# Tuning a minibinder against a DUF596 protein

The target was a DUF596 domain-containing protein from Pasteurella testudinis.

Target sequence: MKKIKMDILAKSKGRTFIFLFNYFQQSYGCIEDNPRIKDLFLDFIVELMDKGELRLAYKGEYLIGSHREQVDTLKKAWPTHYNEDDPLFDIDNLWWYAYAPAGPVWIYENGDLIWECPA

Starting binder: MSEEERRYLEKLERNIDDFEEELKELLAKVGSLGGKERVRAERRIKKARVSISVLERFYNAALREIAQ

Predicted complex (target, then binder):
């Protein structure tokens, strides 16, 4: 994994996807400037899953299927327009916390897990 | 208090702490940023403050429910 992606991961591990997406945008461009950012970010999530850094879960239950199939749930749910006036509907804020259909369970080398999926 | 209620409160505390840490780091560096990096940081500061406020309300609401 490239140094930039390792740095983004290091800053974000153990936290909600709000932080991962924010740091990803700092390196790869924000959603207003880069029309590819959604697909690049979802590919990054697949890469992290393939490397055993996280699994996807929702309300305490792991998602099933291939890593790409699981990430496709996020792709299908990705907002068609953004509402910055309501933080729970803002993809740059609490949408990942409140309405995303999946979030991370972070996996550490010692086997510890941190559950940051939607409750 | 149930185990589920305790886990929820602990998750909220961790989430608030993460935003407060991010906010502290952004405030420490924003004055040295320029261009789009500065704009992004200033926007992030504003959103982190909102997130902390929202999650603090969720935390206090959960405490009130548990206390009854």
């Amino acid at each position: 994994m490239k140094k930039i992606k390792m740095d983004i991961l290091a800053k974000s591990k153990g936290r909600t996807f709000i932080f991962l997406f924010n740091y990803f945008q700092q390196s790869y461009g924000c959603i207003e400037d880069n029309p590819r950012i959604k697909d690049l970010f979802l590919d990054f999530i697949v890469e992290l899953m393939d490397k055993g850094e996280l699994r996807l879960a929702y309300k305490g239950e792991y998602l099933i299927g291939s890593h790409r199939e699981q990430v496709d749930t996020l792709k299908k749910a990705w907002p068609t327009h953004y509402n910055e006036d309501d933080p729970l509907f803002d993809i740059d804020n609490l949408w990942w916390y409140a309405y995303a259909p999946a979030g991370p369970v972070w996996i550490y080398e010692n086997g510890d897990l941190i559950w940051e999926c939607p409750a | 208090m149930s185990e589920e209620e305790r886990r929820y409160l602990e998750k909220l505390e961790r989430n608030i702490d993460d935003f407060e840490e991010e906010l502290k780091e952004l405030l420490a560096k924003v004055g040295s940023l320029g261009g789009k990096e500065r704009v992004r940081a200033e926007r992030r500061i504003k959103k982190a403050r909102v997130s902390i406020s929202v999650l603090e309300r969720f935390y206090n609401a959960a405490l009130r429910e548990i206390a009854q």

Every structure and binding effect described here was predicted by computation, not measured.

## Round 1: Phe19Met/Leu55Gln

Phe19Met/Leu55Gln came out far behind the starting design, the initial reference, in the prediction. On the binder's first helix, Phe19 had rested against target Ile18, Phe19 and Leu94, whereas methionine reached only target Phe19. On the second helix, glutamine still met target Tyr97, but put a polar group where leucine had been. Both replacements plausibly weakened a hydrophobic patch, though their shares could not be separated.

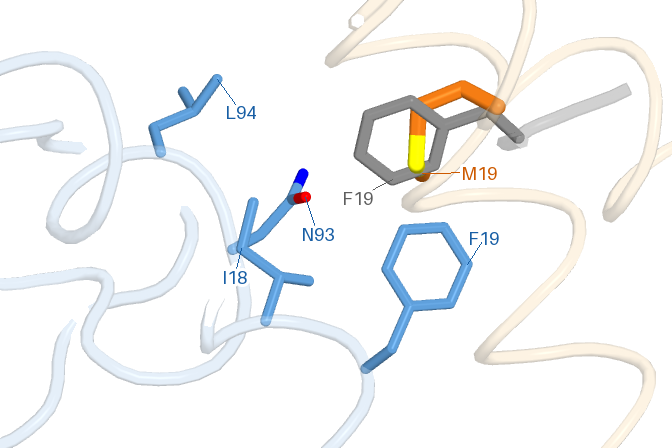
Phe19Met near target Ile18, Phe19 and Leu94, with the old side chain gray, the new one orange and target residues blue. The close-ups each come from a single predicted structure, whose polar contacts are dashed; only those that persist from model to model count as bonds in the text.

## Round 2: Arg14Ser/Asp18Trp

Arg14Ser/Asp18Trp, both on the first helix, was expected to hurt badly. Serine gave up the arginine's salt bridge to target Glu116 and its hydrogen bond to the backbone of target Trp115. Tryptophan lay against target Phe19 and Tyr23, but could not replace the aspartate's salt bridge to target Arg15. The binder also shifted, drawing its Phe19 away from target Ile18 and Leu94.

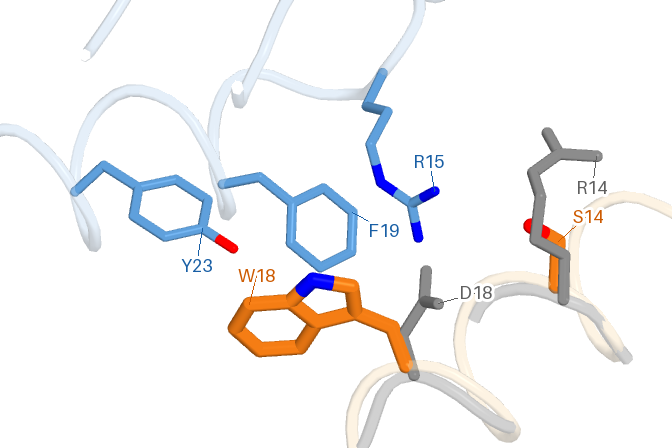
Arg14Ser/Asp18Trp near target Arg15, Phe19 and Tyr23, with the old binder laid onto the new pose.

## Round 3: Asp18Ile

On its own, Asp18Ile was predicted to be harmful. Isoleucine touched target Arg15 and Phe19 as aspartate had, but without the salt bridge, and binder Glu21 lost its pairing with that arginine too. The negative charge here probably mattered more than extra hydrophobic surface.

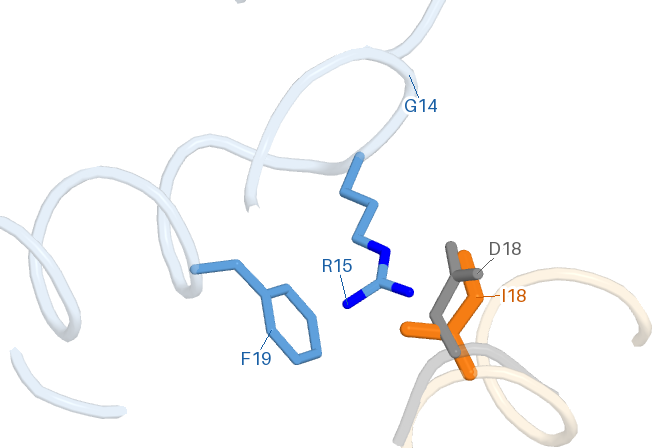
Asp18Ile beside target Arg15 and Phe19.

## Round 4: Glu25Asp

The prediction put Glu25Asp about level with the reference, which stayed in place. This first-helix glutamate had only grazed target Tyr23, and the shorter aspartate made no lasting contact, so there was apparently little to lose.

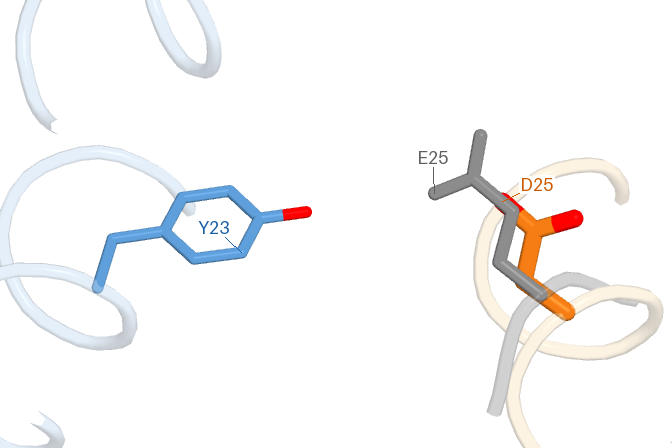
Glu25Asp near target Tyr23.

## Round 5: Arg14Val/Ser51Gln

Arg14Val/Ser51Gln was predicted to be very harmful. No reliable binding arrangement emerged, so the new contacts were unknown. Valine could not have kept the arginine's salt bridge to target Glu116. Ser51, on the second helix, had hydrogen-bonded to target Asn93 while sitting against target Leu94, a spot where glutamine may have been too long.

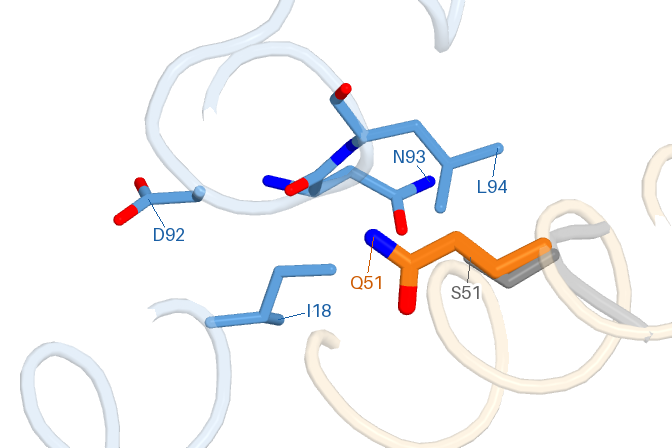
Ser51Gln near target Asn93 and Leu94, with the variant laid onto the reference's pose.

## Round 6: Glu22Tyr/Phe58Asn

Glu22Tyr/Phe58Asn was expected to be harmless, with no real gain, and was not kept. On the first helix, Glu22 had leaned on target Phe19; tyrosine also reached target Tyr23 and hydrogen-bonded to target Asn22. On the second, Phe58 had covered target Leu88 and Tyr97, while asparagine merely brushed the latter. A gain at one site may have offset a loss at the other.

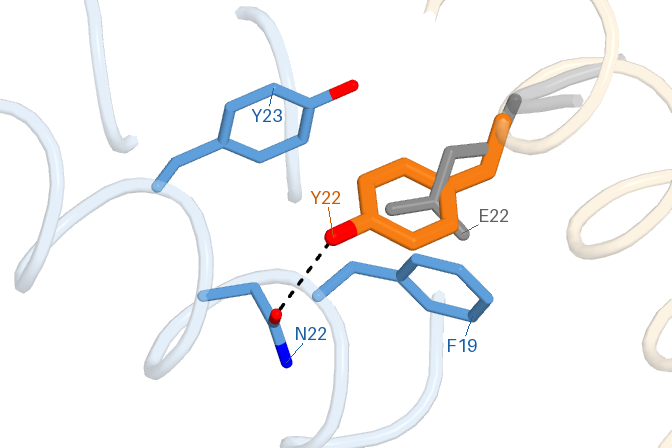
Glu22Tyr with target Phe19, Asn22 and Tyr23.

## Round 7: Glu22Arg/Ser51Glu

With Glu22Arg/Ser51Glu, the design fell far behind in the prediction. Arginine, like the glutamate before it, touched only target Phe19. The new Glu51 sat against target Asn93 and Leu94 but lacked the serine's hydrogen bond, and binder Phe19 lost touch with target Leu94. A larger, charged side chain may have fitted poorly at position 51, although the arginine could also have contributed.

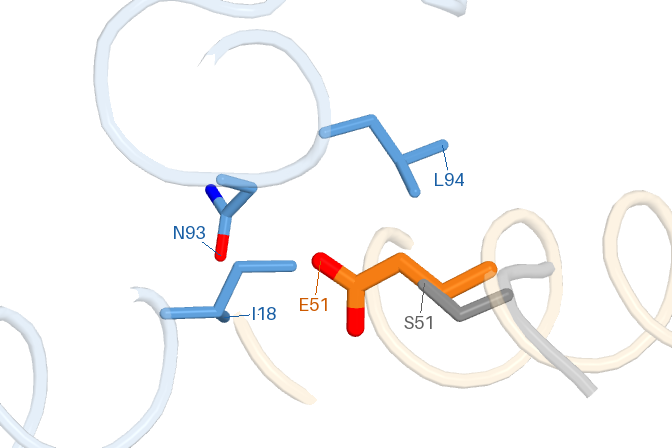
Ser51Glu beside target Asn93 and Leu94.

## Round 8: Asp18Leu/Arg40Lys

Asp18Leu/Arg40Lys was expected to hurt considerably. Leucine stayed against target Arg15 and Phe19 but forfeited the salt bridge, echoing round 3. Position 40, on the second helix, went from skimming target Cys30 to skimming target Asp33. Salt bridges from binder Lys11 to target Glu116 and from binder Lys47 to target Glu84 also disappeared. The missing aspartate was the likelier cause, but the lysine was not tested alone.

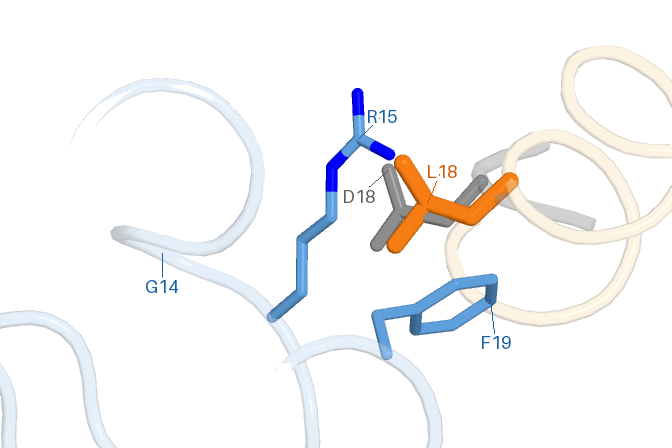
Asp18Leu beside target Arg15 and Phe19.

## Round 9: Asn15Ile/Val54Leu

Neither ahead nor behind in the prediction, Asn15Ile/Val54Leu was not carried forward. On the first helix, isoleucine kept the asparagine's contact with target Tyr97 and traded its hydrogen bond to target Glu116 for contact with target Thr16. On the second, leucine met target Pro87 and Leu88 where valine had met target Leu94. Binder Lys11 exchanged its salt bridge for a hydrogen bond to the backbone of target Cys117. These trades seemed to balance.

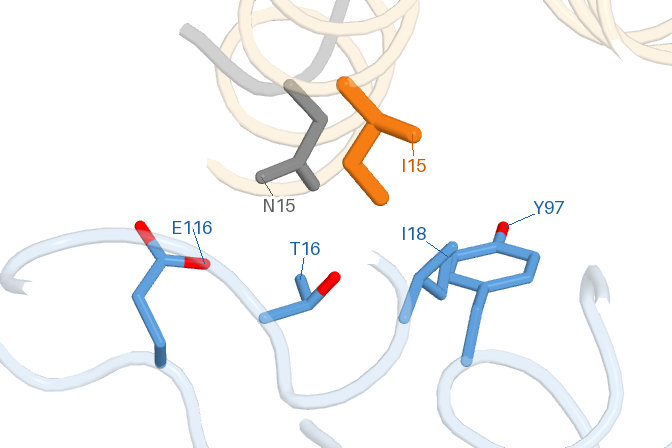
Asn15Ile near target Thr16, Tyr97 and Glu116.

## Round 10: Lys11Ala

The single replacement Lys11Ala was predicted to be very harmful. From the first helix, lysine had lain along target Glu116 and formed a salt bridge with it, while alanine made no lasting contact. Since round 9 had lost that bridge at no net cost, what counted was perhaps a long side chain able to make some polar contact with this target loop.

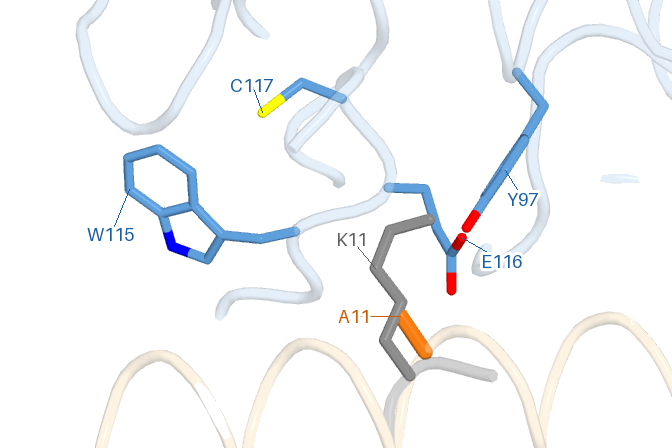
Lys11Ala near target Glu116 and Cys117.

## Round 11: Asp17Glu

Asp17Glu came out ahead in the prediction and became the reference. Neither side chain at this first-helix position held a contact with the target. Elsewhere, binder Asn15, Arg43 and Arg44 gained hydrogen bonds to target Tyr97, Tyr82 and Asn93, respectively, while other contacts lapsed, including that of binder Phe19 with target Leu94. The contacts did not clearly explain the gain. Glutamate favors helices more than aspartate does, so it may have steadied the binder.

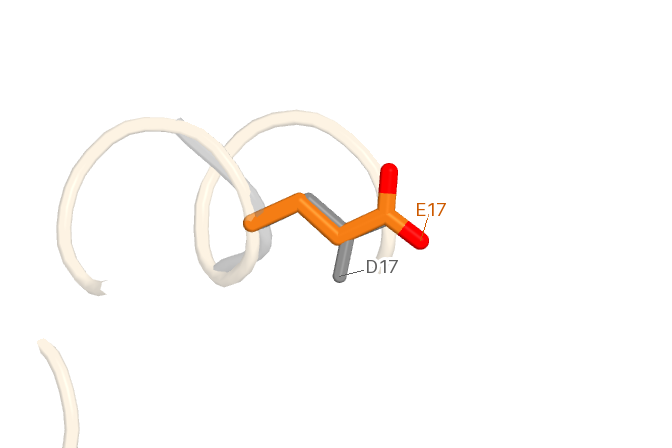
Asp17Glu, with no target residue close enough to be drawn.

## Round 12: Arg40Lys/Ser51Arg

Against the new reference, Arg40Lys/Ser51Arg was expected to hurt severely. The complex could not be placed with confidence. In the reference, Arg40 had hydrogen-bonded to the backbone of target Gln25 and rested on target Gln26, while Ser51 still met target Asn93 and Leu94. Crowding at position 51 would fit rounds 5 and 7, but Arg40Lys had also been part of a large setback.

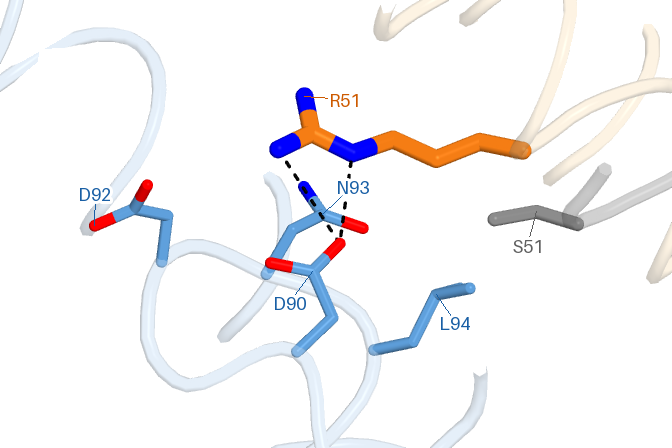
Ser51Arg near target Asp92, Asn93 and Leu94.

## Round 13: Asn15Ile/Glu22Met

Asn15Ile/Glu22Met was predicted to be helpful, and joined Asp17Glu in the reference. Isoleucine gave up the asparagine's hydrogen bonds to target Tyr97 and Glu116, and nestled against target Thr16, Phe19 and Tyr97. Methionine lost the glutamate's hydrogen bond to target Asn22 but spread across target Phe19, Asn22 and Tyr23. Binder Phe19 regained target Leu94, while binder Lys11 lost its salt bridge.

Better hydrophobic coverage around target Phe19 probably outweighed the polar losses. Neither replacement could take sole credit, since Asn15Ile had been neutral with a different partner and Glu22Met was never tried alone.

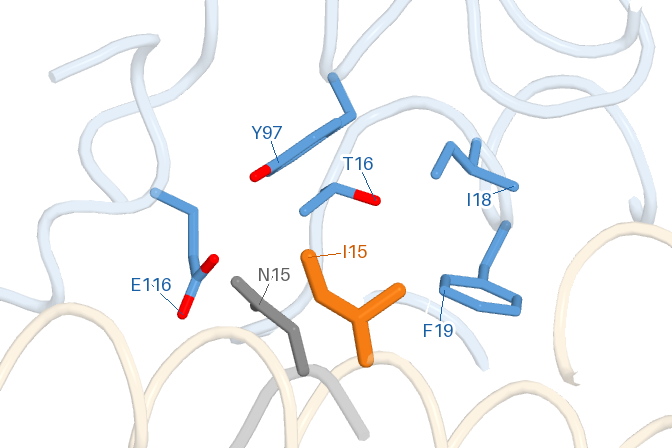
Asn15Ile near target Thr16, Phe19 and Tyr97.

## Round 14: Lys11Arg/Arg43Gln

Lys11Arg/Arg43Gln was predicted to be harmless but no better, leaving the reference unchanged. Lysine had hydrogen-bonded to the backbone of target Cys117. Arginine instead lay on target Tyr97 and engaged target Glu116 through both a salt bridge and a backbone hydrogen bond. On the second helix, glutamine surrendered the salt bridges from Arg43 to target Glu32 and Glu84, which may have cancelled any benefit.

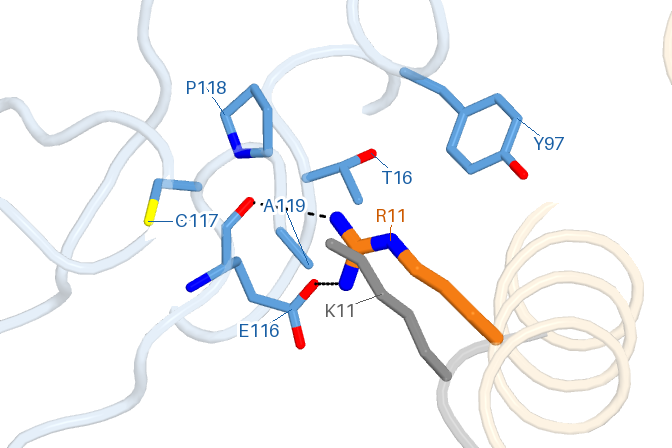
Lys11Arg near target Tyr97, Glu116 and Cys117.

## Round 15: Val54Ile

Val54Ile was expected neither to help nor to hurt, so valine stayed. Isoleucine preserved the contact with target Leu94 and also reached target Pro87. The site seemed to have room for a slightly larger hydrophobic side chain without rewarding it.

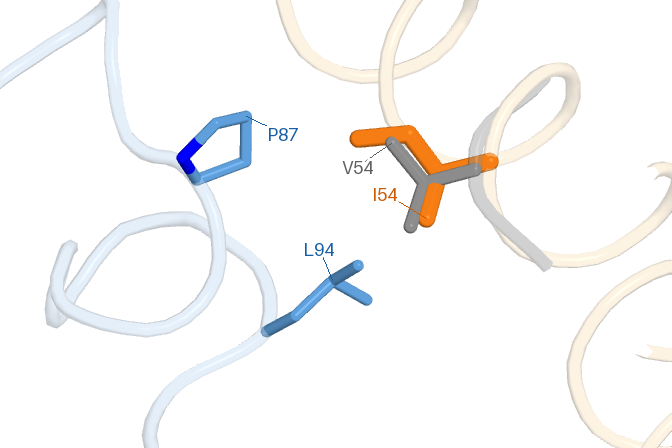
Val54Ile with target Pro87 and Leu94.

## Round 16: Phe19Tyr/Ser51Asn

Phe19Tyr/Ser51Asn came out behind in the prediction. Tyrosine kept the contacts with target Ile18, Phe19 and Leu94, and asparagine kept the hydrogen bond to target Asn93, so the local contacts explained little. Farther away, binder Arg14, Arg40 and Arg43 lost salt bridges to target Glu116, Asp33 and Glu84, respectively. The added hydroxyl or the bulkier residue at position 51 may have nudged the helices.

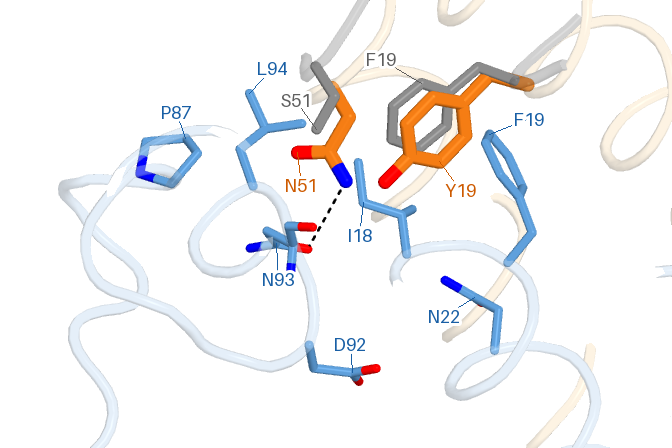
Phe19Tyr/Ser51Asn near target Ile18, Phe19, Asn93 and Leu94.

## The final design

The best design was the reference from round 13, carrying Asn15Ile/Asp17Glu/Glu22Met. It came out far ahead of the start in the prediction, with a confidently modelled interface.

Final binder: MSEEERRYLEKLERIIEDFEEMLKELLAKVGSLGGKERVRAERRIKKARVSISVLERFYNAALREIAQ

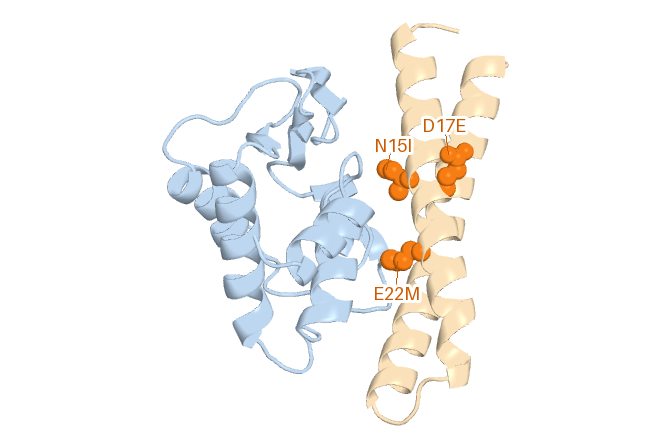
The final complex, with the target pale blue, the binder pale orange and the side chains that differ from the start as orange spheres.

## What this target wants from a binder

The predictions favored a hydrophobic center, with binder Phe19 against target Ile18, Phe19 and Leu94, flanked by Ile15 and Met22. Binder Val54, Leu55 and Phe58 extended that surface over target Leu94 and Leu88, and isoleucine served equally well at position 54. Binder Ser51, small and able to hydrogen-bond to target Asn93, was best left alone: every design with a larger residue there fell behind, although each carried a second replacement.

Around that center, the predictions favored complementary charge. The clearest cases were binder Asp18 facing target Arg15, and a long, basic side chain at position 11 reaching target Glu116 or Cys117. Binder Arg14 also paired with target Glu116, while binder Arg40, Arg43, Arg44 and Lys47 met the acidic loops bearing target Glu32, Asp33, Glu84, Asp90 and Asp92. Away from the interface, glutamate was preferred to aspartate at binder position 17.

The predictions argued against a hydrophobic residue at binder position 18 and against cutting Lys11 back to alanine. On the weaker evidence of paired replacements, they also discouraged shortening binder Arg14, changing binder Phe19 or Arg40, and making binder Leu55 polar.